# Shaping a minibinder against the protease Prp

A tryptophan, the only one in the sequence, lies among the strands that form the binding site on the ribosomal processing cysteine protease Prp from an Oscillospiraceae bacterium. Facing it is a 93-residue helical minibinder, which meets the target with its first and third helices.

Target sequence: MIRVYAWRQADRCRLFVLGHANSGAERDIVCAGVSALTGALVFQAVQSEYCRHTRYRMAPGEIFLSCRGLGDGFETVISGLTAIARQYPAHLQIENAS

Starting binder: SEERRRRSAERLARILRIANEDFPRRVFAAARRLQRLRREGASPEEIARIRREHRNRARAMAESLVRQLEAVPSRVDPARFRERLEMQIEFLD

This is the structural model for those sequences.
């Protein structure tokens, strides 16, 4: 099970991703989708001139991001992760406090 | 012995389950409460007090988990384990 925790206050966004997809045929598809979406967000946070105070960690079974200035990119990624969670509820669950 | 090894493996599994499931759930629930209080117009002073209480509680739980981890045989690095728990506490800032 992958668990995603998402939080937004004003222009500050935080994302925490823990765990691994359950074993099975869909594991690789879910892992690839989660990695692509979260990786895109971290990459934007690191490279964008509008992003400030970026902190992140990417390790096996763990992604952490805290950043100001991500804008609507954060919402787009959360929407993508939500779509994956709806299709693969045994592999991915999302909690959003925004 | 095999029995002692089995008991140690069971203790480790419990520690990791708490750290991977209960701890993030508790920290995130606290973050959601702080967000709700902000939306309801709680004073900055009250929000800061409640944040401090949740941070202290989460930090104490993280320290307890690290001490338990150090007491059992495992390949898990205690310093990296502690760091992961502390990063989650940052959701409360």

All structures and outcomes here are computed, with nothing measured in the lab. Every swap is made in the binder, and each design is built on and compared with the best so far, called the incumbent.

## Design 1

What follows from E to I at position 83 and E to F at position 90?

The pair is predicted to weaken binding greatly. In the starting design, binder E83 and E90 form salt bridges with target R57 and R55, and the backbone of E90 hydrogen-bonds to target R14. The variant has no reliable pose. Losing both charge pairs is a plausible cause, though their shares cannot be separated.

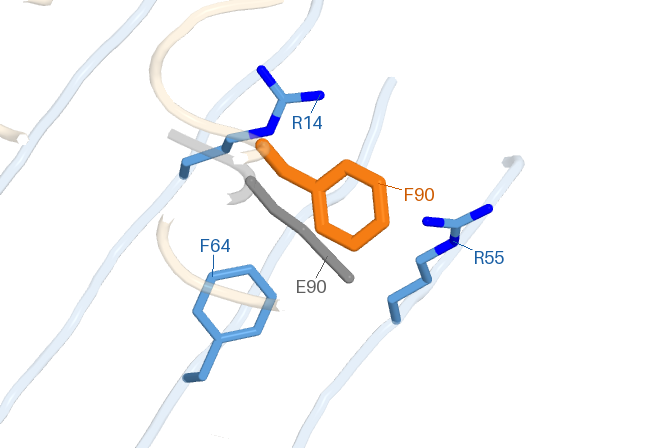
E to F at position 90 beside target R14, R55 and F64, with the old side chain gray, the new one orange and target residues blue. Dashes in these pictures mark polar contacts in a single prediction; the text counts only contacts that most of the models share.

## Design 2

How does Q to A at position 88 fare?

It is predicted to improve binding, and becomes the incumbent. Both residues rest against target F16 from the third helix. With alanine, binder M87 also reaches F16 and binder R84 forms a salt bridge with target E62, while the first helix trades some contacts. The small side chain may let the helix settle more snugly on the strands.

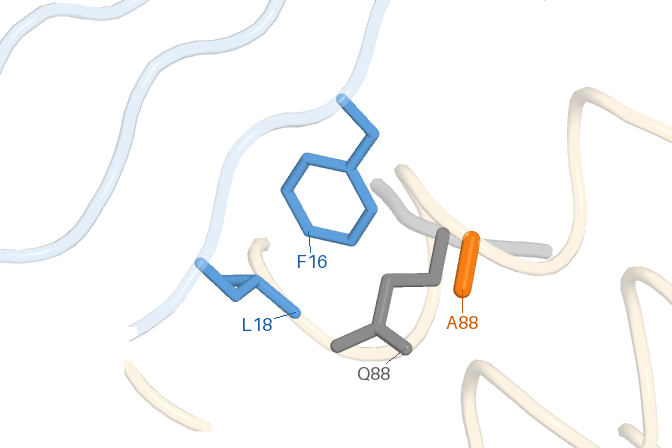
Q to A at position 88, with target F16 and L18.

## Design 3

What comes of R to E at position 59 and M to R at position 87?

Together they are predicted to strengthen binding, and both are carried forward. Position 59, in the second helix, has no steady target contact either way. Binder R87 keeps methionine's packing on target F16 and F64 and adds a salt bridge to target E62, despite lying near the like charge of target R57. That bridge is the likelier benefit, but neither swap is tested alone.

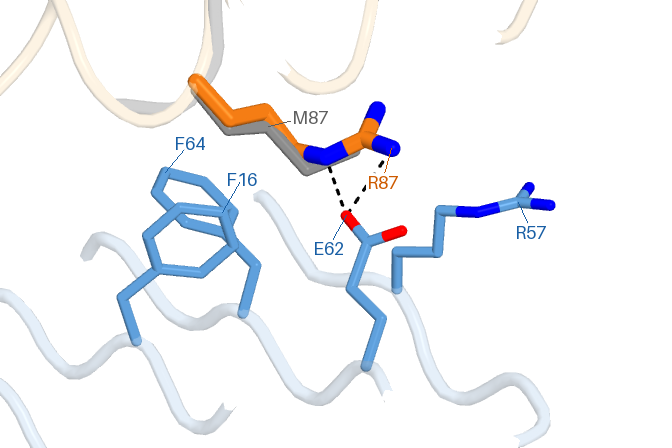
M to R at position 87, with target F16, R57, E62 and F64.

## Design 4

What does F to L at position 28 do?

The swap is predicted to be severely damaging. From the first helix, binder F28 spans target Y5, A6, E95, N96 and A97. Leucine no longer reaches A6 or N96, and binder R32 loses its salt bridge to target E95. New contacts from binder N20 and E21 do not compensate, which suggests this patch needs a broad, flat ring.

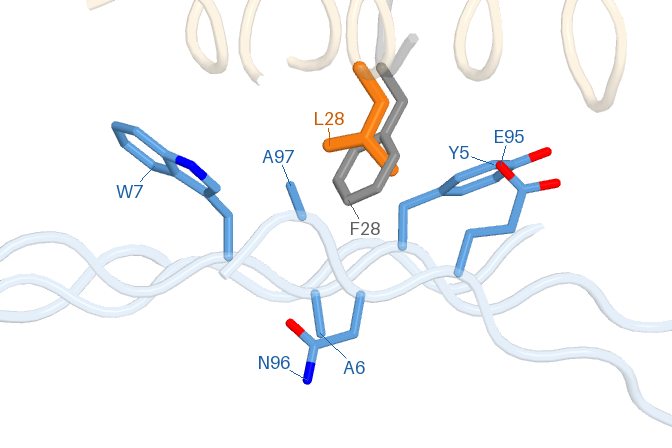
F to L at position 28, with target Y5, A6, W7 and E95 to A97.

## Design 5

Where does R to M at position 38 lead?

It is predicted to be tolerated, with no clear gain, so the incumbent stays. Methionine lies against target Q9 just as arginine does. The contact seems to rely on a long side chain more than on charge.

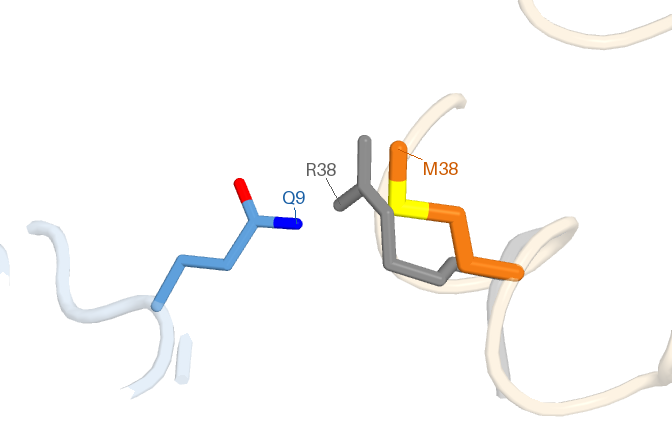
R to M at position 38, with target Q9.

## Design 6

What happens with F to Y at position 28, R to T at position 84 and F to I at position 91?

Binding is predicted to weaken sharply, and no dependable pose emerges. In the incumbent, binder F28 covers the patch around target Y5, R84 touches target E62, and F91 nestles among target Y5, W7, R14, L15 and F16. Isoleucine may fill that aromatic pocket poorly, but any of the swaps could contribute.

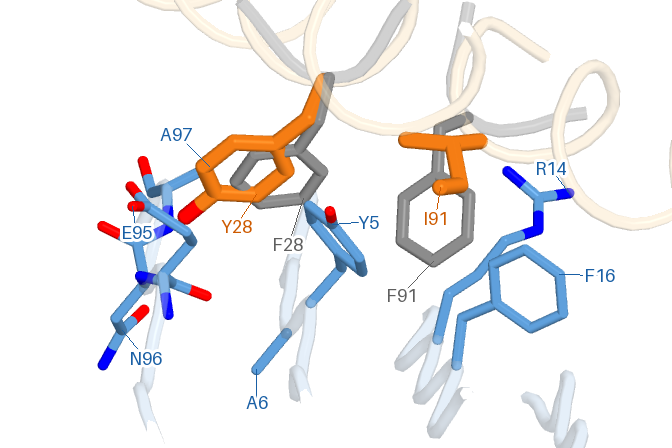
F to Y at position 28 and F to I at position 91, with target Y5, R14, F16 and E95 to A97.

## Design 7

How about A to Q at position 88, E to R at position 90 and F to L at position 91?

This set is predicted to impair binding heavily, leaving the pose uncertain. Glutamine undoes the earlier gain beside target F16, arginine puts a positive charge where binder E90 pairs with target R55, and leucine removes the ring next to target W7. Each is a plausible liability.

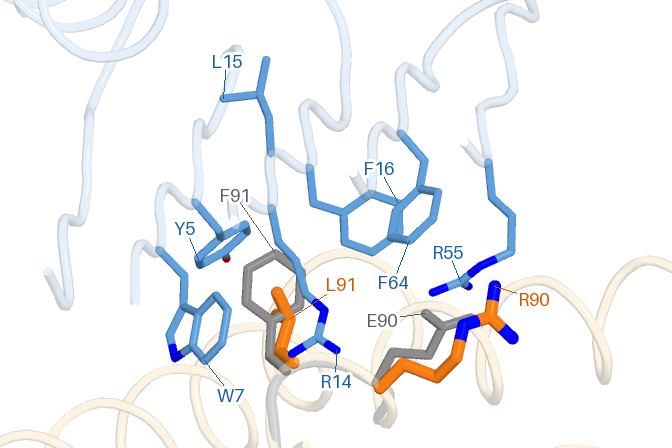
F to L at position 91 and E to R at position 90, overlaid on the earlier pose, with target W7, R14, F16 and R55.

## Design 8

What results from E to H at position 21 and P to V at position 24?

A large weakening of binding is predicted. Binder E21 only grazes target Y5, whereas histidine hydrogen-bonds to target R3. Valine keeps proline's contacts with target Y5 and L18. The local contacts do not explain the result, although distant binder D93 loses its backbone hydrogen bonds to target R12 and R14.

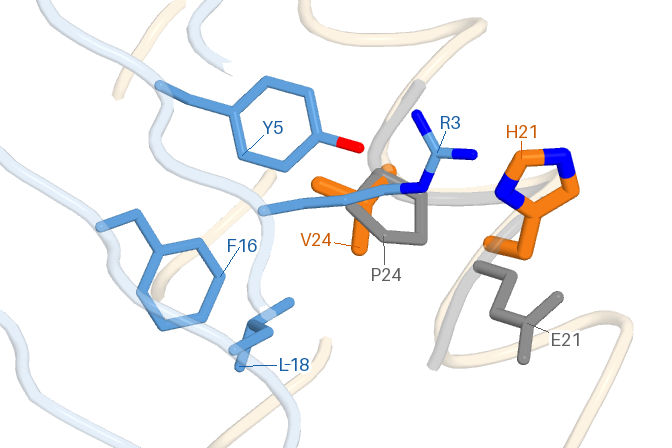
P to V at position 24 and E to H at position 21, with target R3, Y5, F16 and L18.

## Design 9

What is the effect of F to Y at position 28, Q to M at position 35 and R to Q at position 87?

The combination is predicted to be very damaging. Binder Y28 gains hydrogen bonds to the backbone of target A6, E95 and A97, but packs less widely. M35 gives up glutamine's contact with target W7 and its bonds to the backbone of target R8 and A97. Binder Q87 loses target F16 and the E62 salt bridge. These losses apparently outweigh the new bonds.

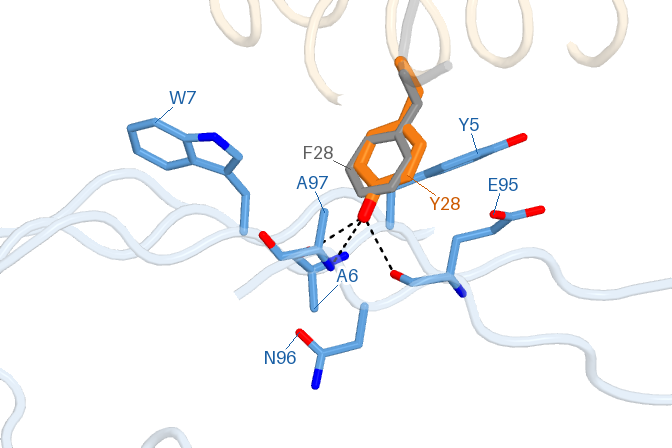
F to Y at position 28, with target Y5, A6, W7 and E95 to A97.

## Design 10

How do R to H at position 32 and A to L at position 88 play out?

They are predicted to impair binding substantially. Histidine still touches target A97 but lacks arginine's salt bridge to target E95. Leucine reaches target L18 as well as F16, yet binder Q35 loses its hold on target A97. The missing charge pair, extra bulk at position 88, or both may be responsible.

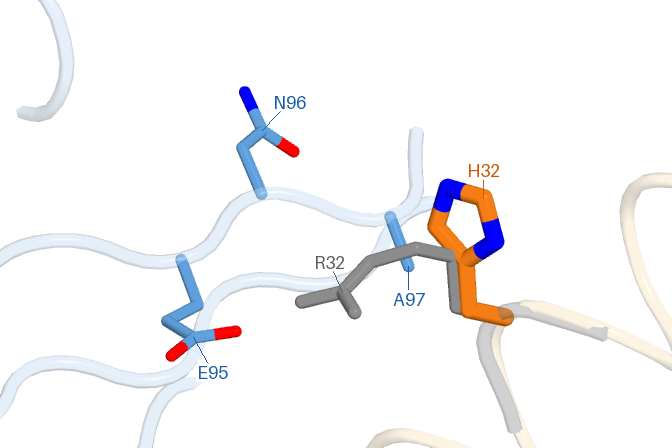
R to H at position 32, with target E95, N96 and A97.

## Design 11

What about R to Y at position 84 and F to Y at position 91?

Predicted binding weakens drastically, with no trustworthy pose. Binder R84 ordinarily touches target E62, while F91 occupies the pocket by target W7 and F16. A hydroxyl could be costly to bury there, but the tyrosine at position 84 may equally be at fault.

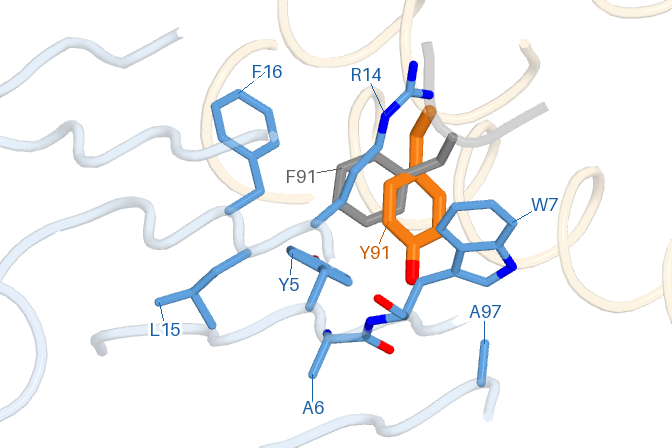
F to Y at position 91, with target Y5, W7, R14, L15 and F16.

## Design 12

What follows from Q to L at position 35, R to F at position 84 and D to N at position 93?

The trio is predicted to be advantageous and forms the new incumbent. Binder L35 trades glutamine's hydrogen bonds for wider packing, adding target Q9 and S98 to W7 and A97. Binder F84 keeps target E62 and also covers F16 and L18. In the terminal loop, binder N93 retains the backbone bonds to target R12 and R14. Better nonpolar coverage probably explains the gain, though no swap is isolated.

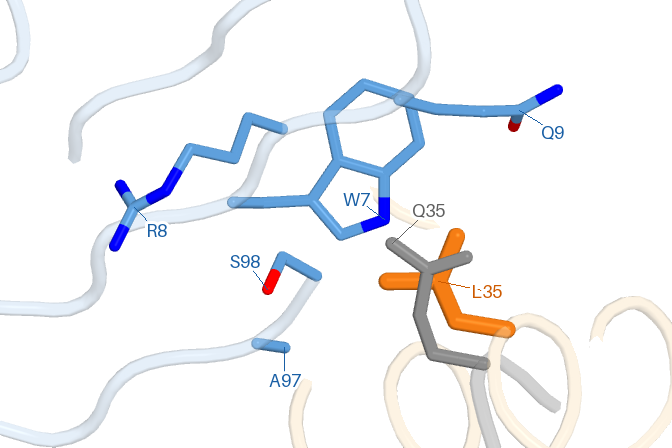
Q to L at position 35, with target W7, R8, Q9, A97 and S98.

## Design 13

What comes of F to W at position 28, R to H at position 38 and F to M at position 91?

These swaps are predicted to weaken binding considerably. Binder W28 misses target N96, H38 hardly reaches target Q9, and M91 keeps target W7 and F16 but loses Y5 and R14. Binder P24 and R32 also shed contacts, so the larger ring may be displacing the first helix while methionine underfills its pocket.

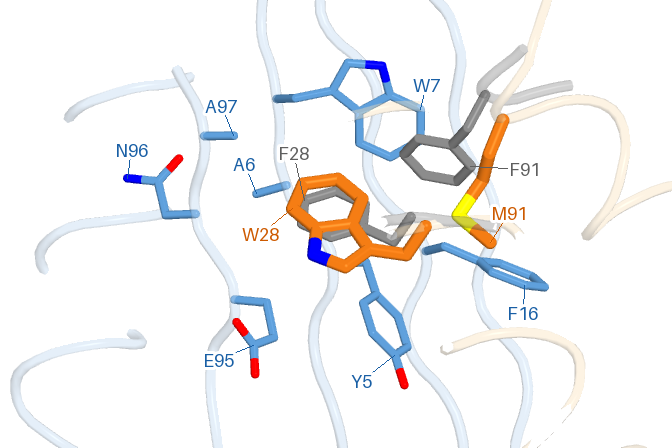
F to W at position 28 and F to M at position 91, with target Y5, W7, F16 and E95 to A97.

## Design 14

How does the binder respond to P to E at position 24 and R to Y at position 87?

The predicted damage is large, and the binder cannot be placed reliably. Glutamate brings a charge to the spot where proline meets target Y5 and L18. Tyrosine cannot replace arginine's salt bridge to target E62. Either mismatch could account for the drop.

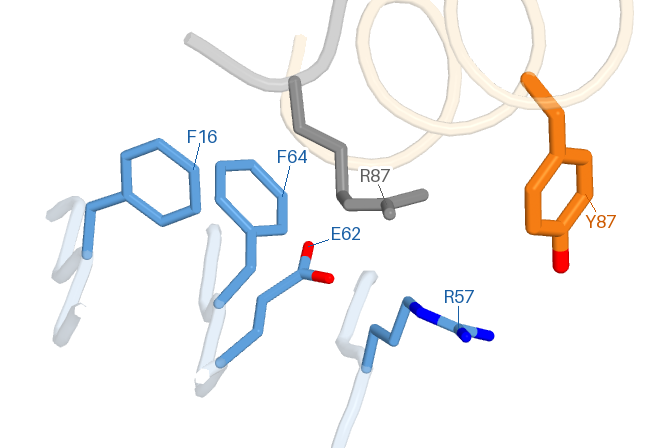
R to Y at position 87, overlaid on the earlier pose, with target F16, R57, E62 and F64.

## Design 15

What happens when F goes to Q at position 28, R to Q at position 87 and N to Q at position 93?

The three are predicted to impair binding severely, and the pose is unresolved. They remove the ring against target Y5 and W7 and the charge facing target E62. Binder N93 bonds to target R12 and R14 through its backbone, making that swap the least obvious suspect.

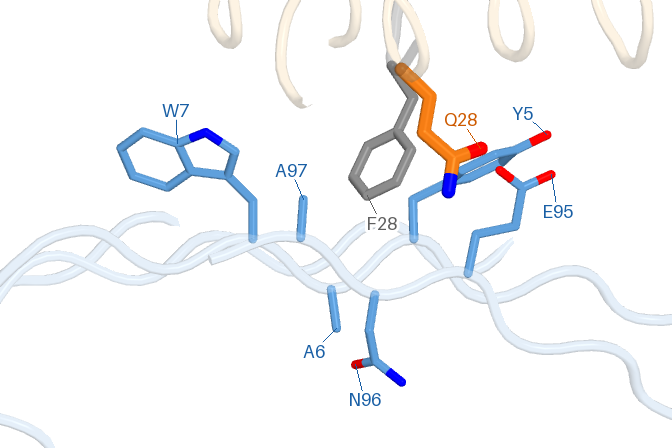
F to Q at position 28, overlaid on the earlier pose, with target Y5, A6, W7 and E95 to A97.

## Design 16

Where do R to Q at position 39 and R to D at position 80 lead?

Both together are predicted to be tolerated, and the incumbent stands. Glutamine preserves arginine's hydrogen bond to the backbone of target S98. Aspartate removes a like charge near target R57 but makes no steady contact itself, suggesting that this repulsion costs little.

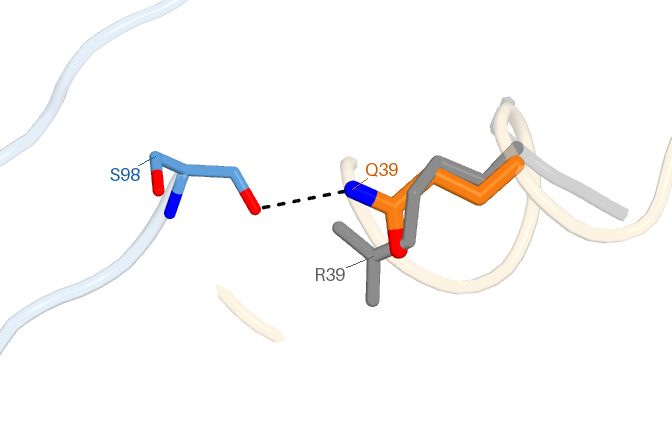
R to Q at position 39, with target S98.

## Design 17

What does A to S at position 31 do?

Binding is predicted to stay about level, so the swap is not kept. Alanine only brushes target W7, whereas serine hydrogen-bonds to it; meanwhile binder R38 leaves target Q9. The new bond may merely replace one that water would supply.

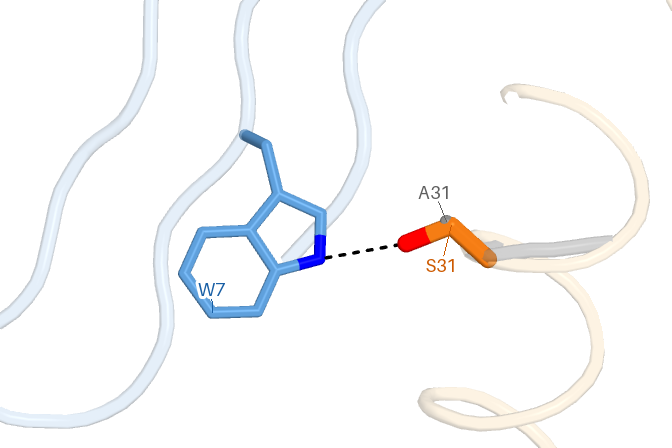
A to S at position 31, with target W7.

## Design 18

How does F to P at position 28 fare?

It is predicted to be highly damaging, with no credible pose. Proline cannot span the surface from target Y5 and W7 to A97 as phenylalanine does, and it may also distort the first helix.

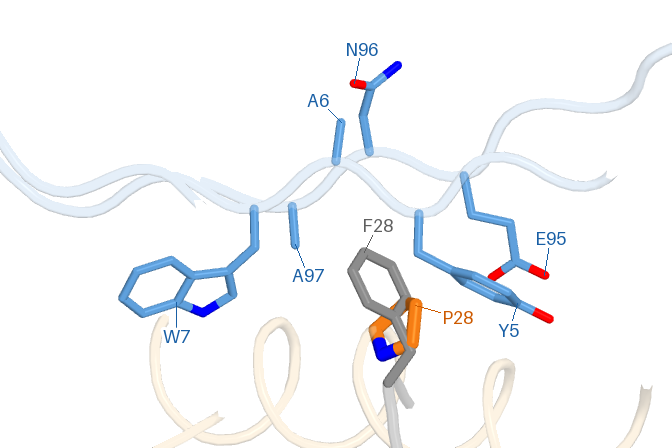
F to P at position 28, overlaid on the earlier pose, with target Y5, A6, W7 and E95 to A97.

## Design 19

What results from S to G at position 1, P to A at position 24 and F to L at position 84?

The set is predicted to weaken binding steeply, and no firm pose is found. Binder S1 has no steady target contact. The other swaps shrink side chains resting on target L18, as well as Y5 for position 24 and F16 and E62 for position 84. Thinner packing is a reasonable, unproven explanation.

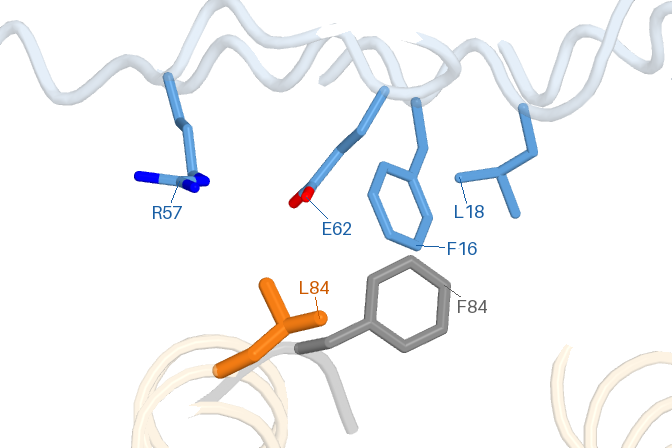
F to L at position 84, overlaid on the earlier pose, with target F16, L18, R57 and E62.

## What the target wants

The best overall is design 12, which has a confidently modelled interface and is predicted to bind far better than the start. It carries the swaps to L35, E59, F84, R87, A88 and N93.

Final binder: SEERRRRSAERLARILRIANEDFPRRVFAAARRLLRLRREGASPEEIARIRREHRNRAEAMAESLVRQLEAVPSRVDPARFREFLERAIEFLN

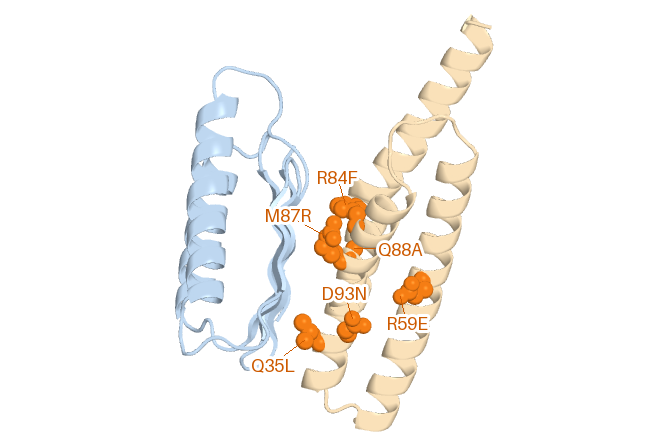
The whole final complex, with the target pale blue, the binder pale orange and side chains that differ from the start as orange spheres.

The predictions favor nonpolar packing across the target's strands, centered on two binder phenylalanines. F28 covers target Y5, W7 and E95 to A97, and lone swaps to leucine or proline are very costly. F91 sits among target Y5, W7, R14 and F16; every design replacing it fares far worse, though always with other swaps present. Alanine beats glutamine at position 88, facing target F16. Binder P24, L35 and F84 extend the packing, with support only from combined swaps.

Around this core, the favored designs pair binder R32 with target E95, binder R87 with target E62 and binder E90 with target R55, while the backbone at binder positions 90 and 93 bonds to target R14 and R12. Binder positions 31, 38, 39 and 80 accept some change without clear benefit. The predictions argue against replacing either central ring, adding bulk at position 88, breaking those salt bridges, or counting on an extra hydrogen bond to make up for lost packing.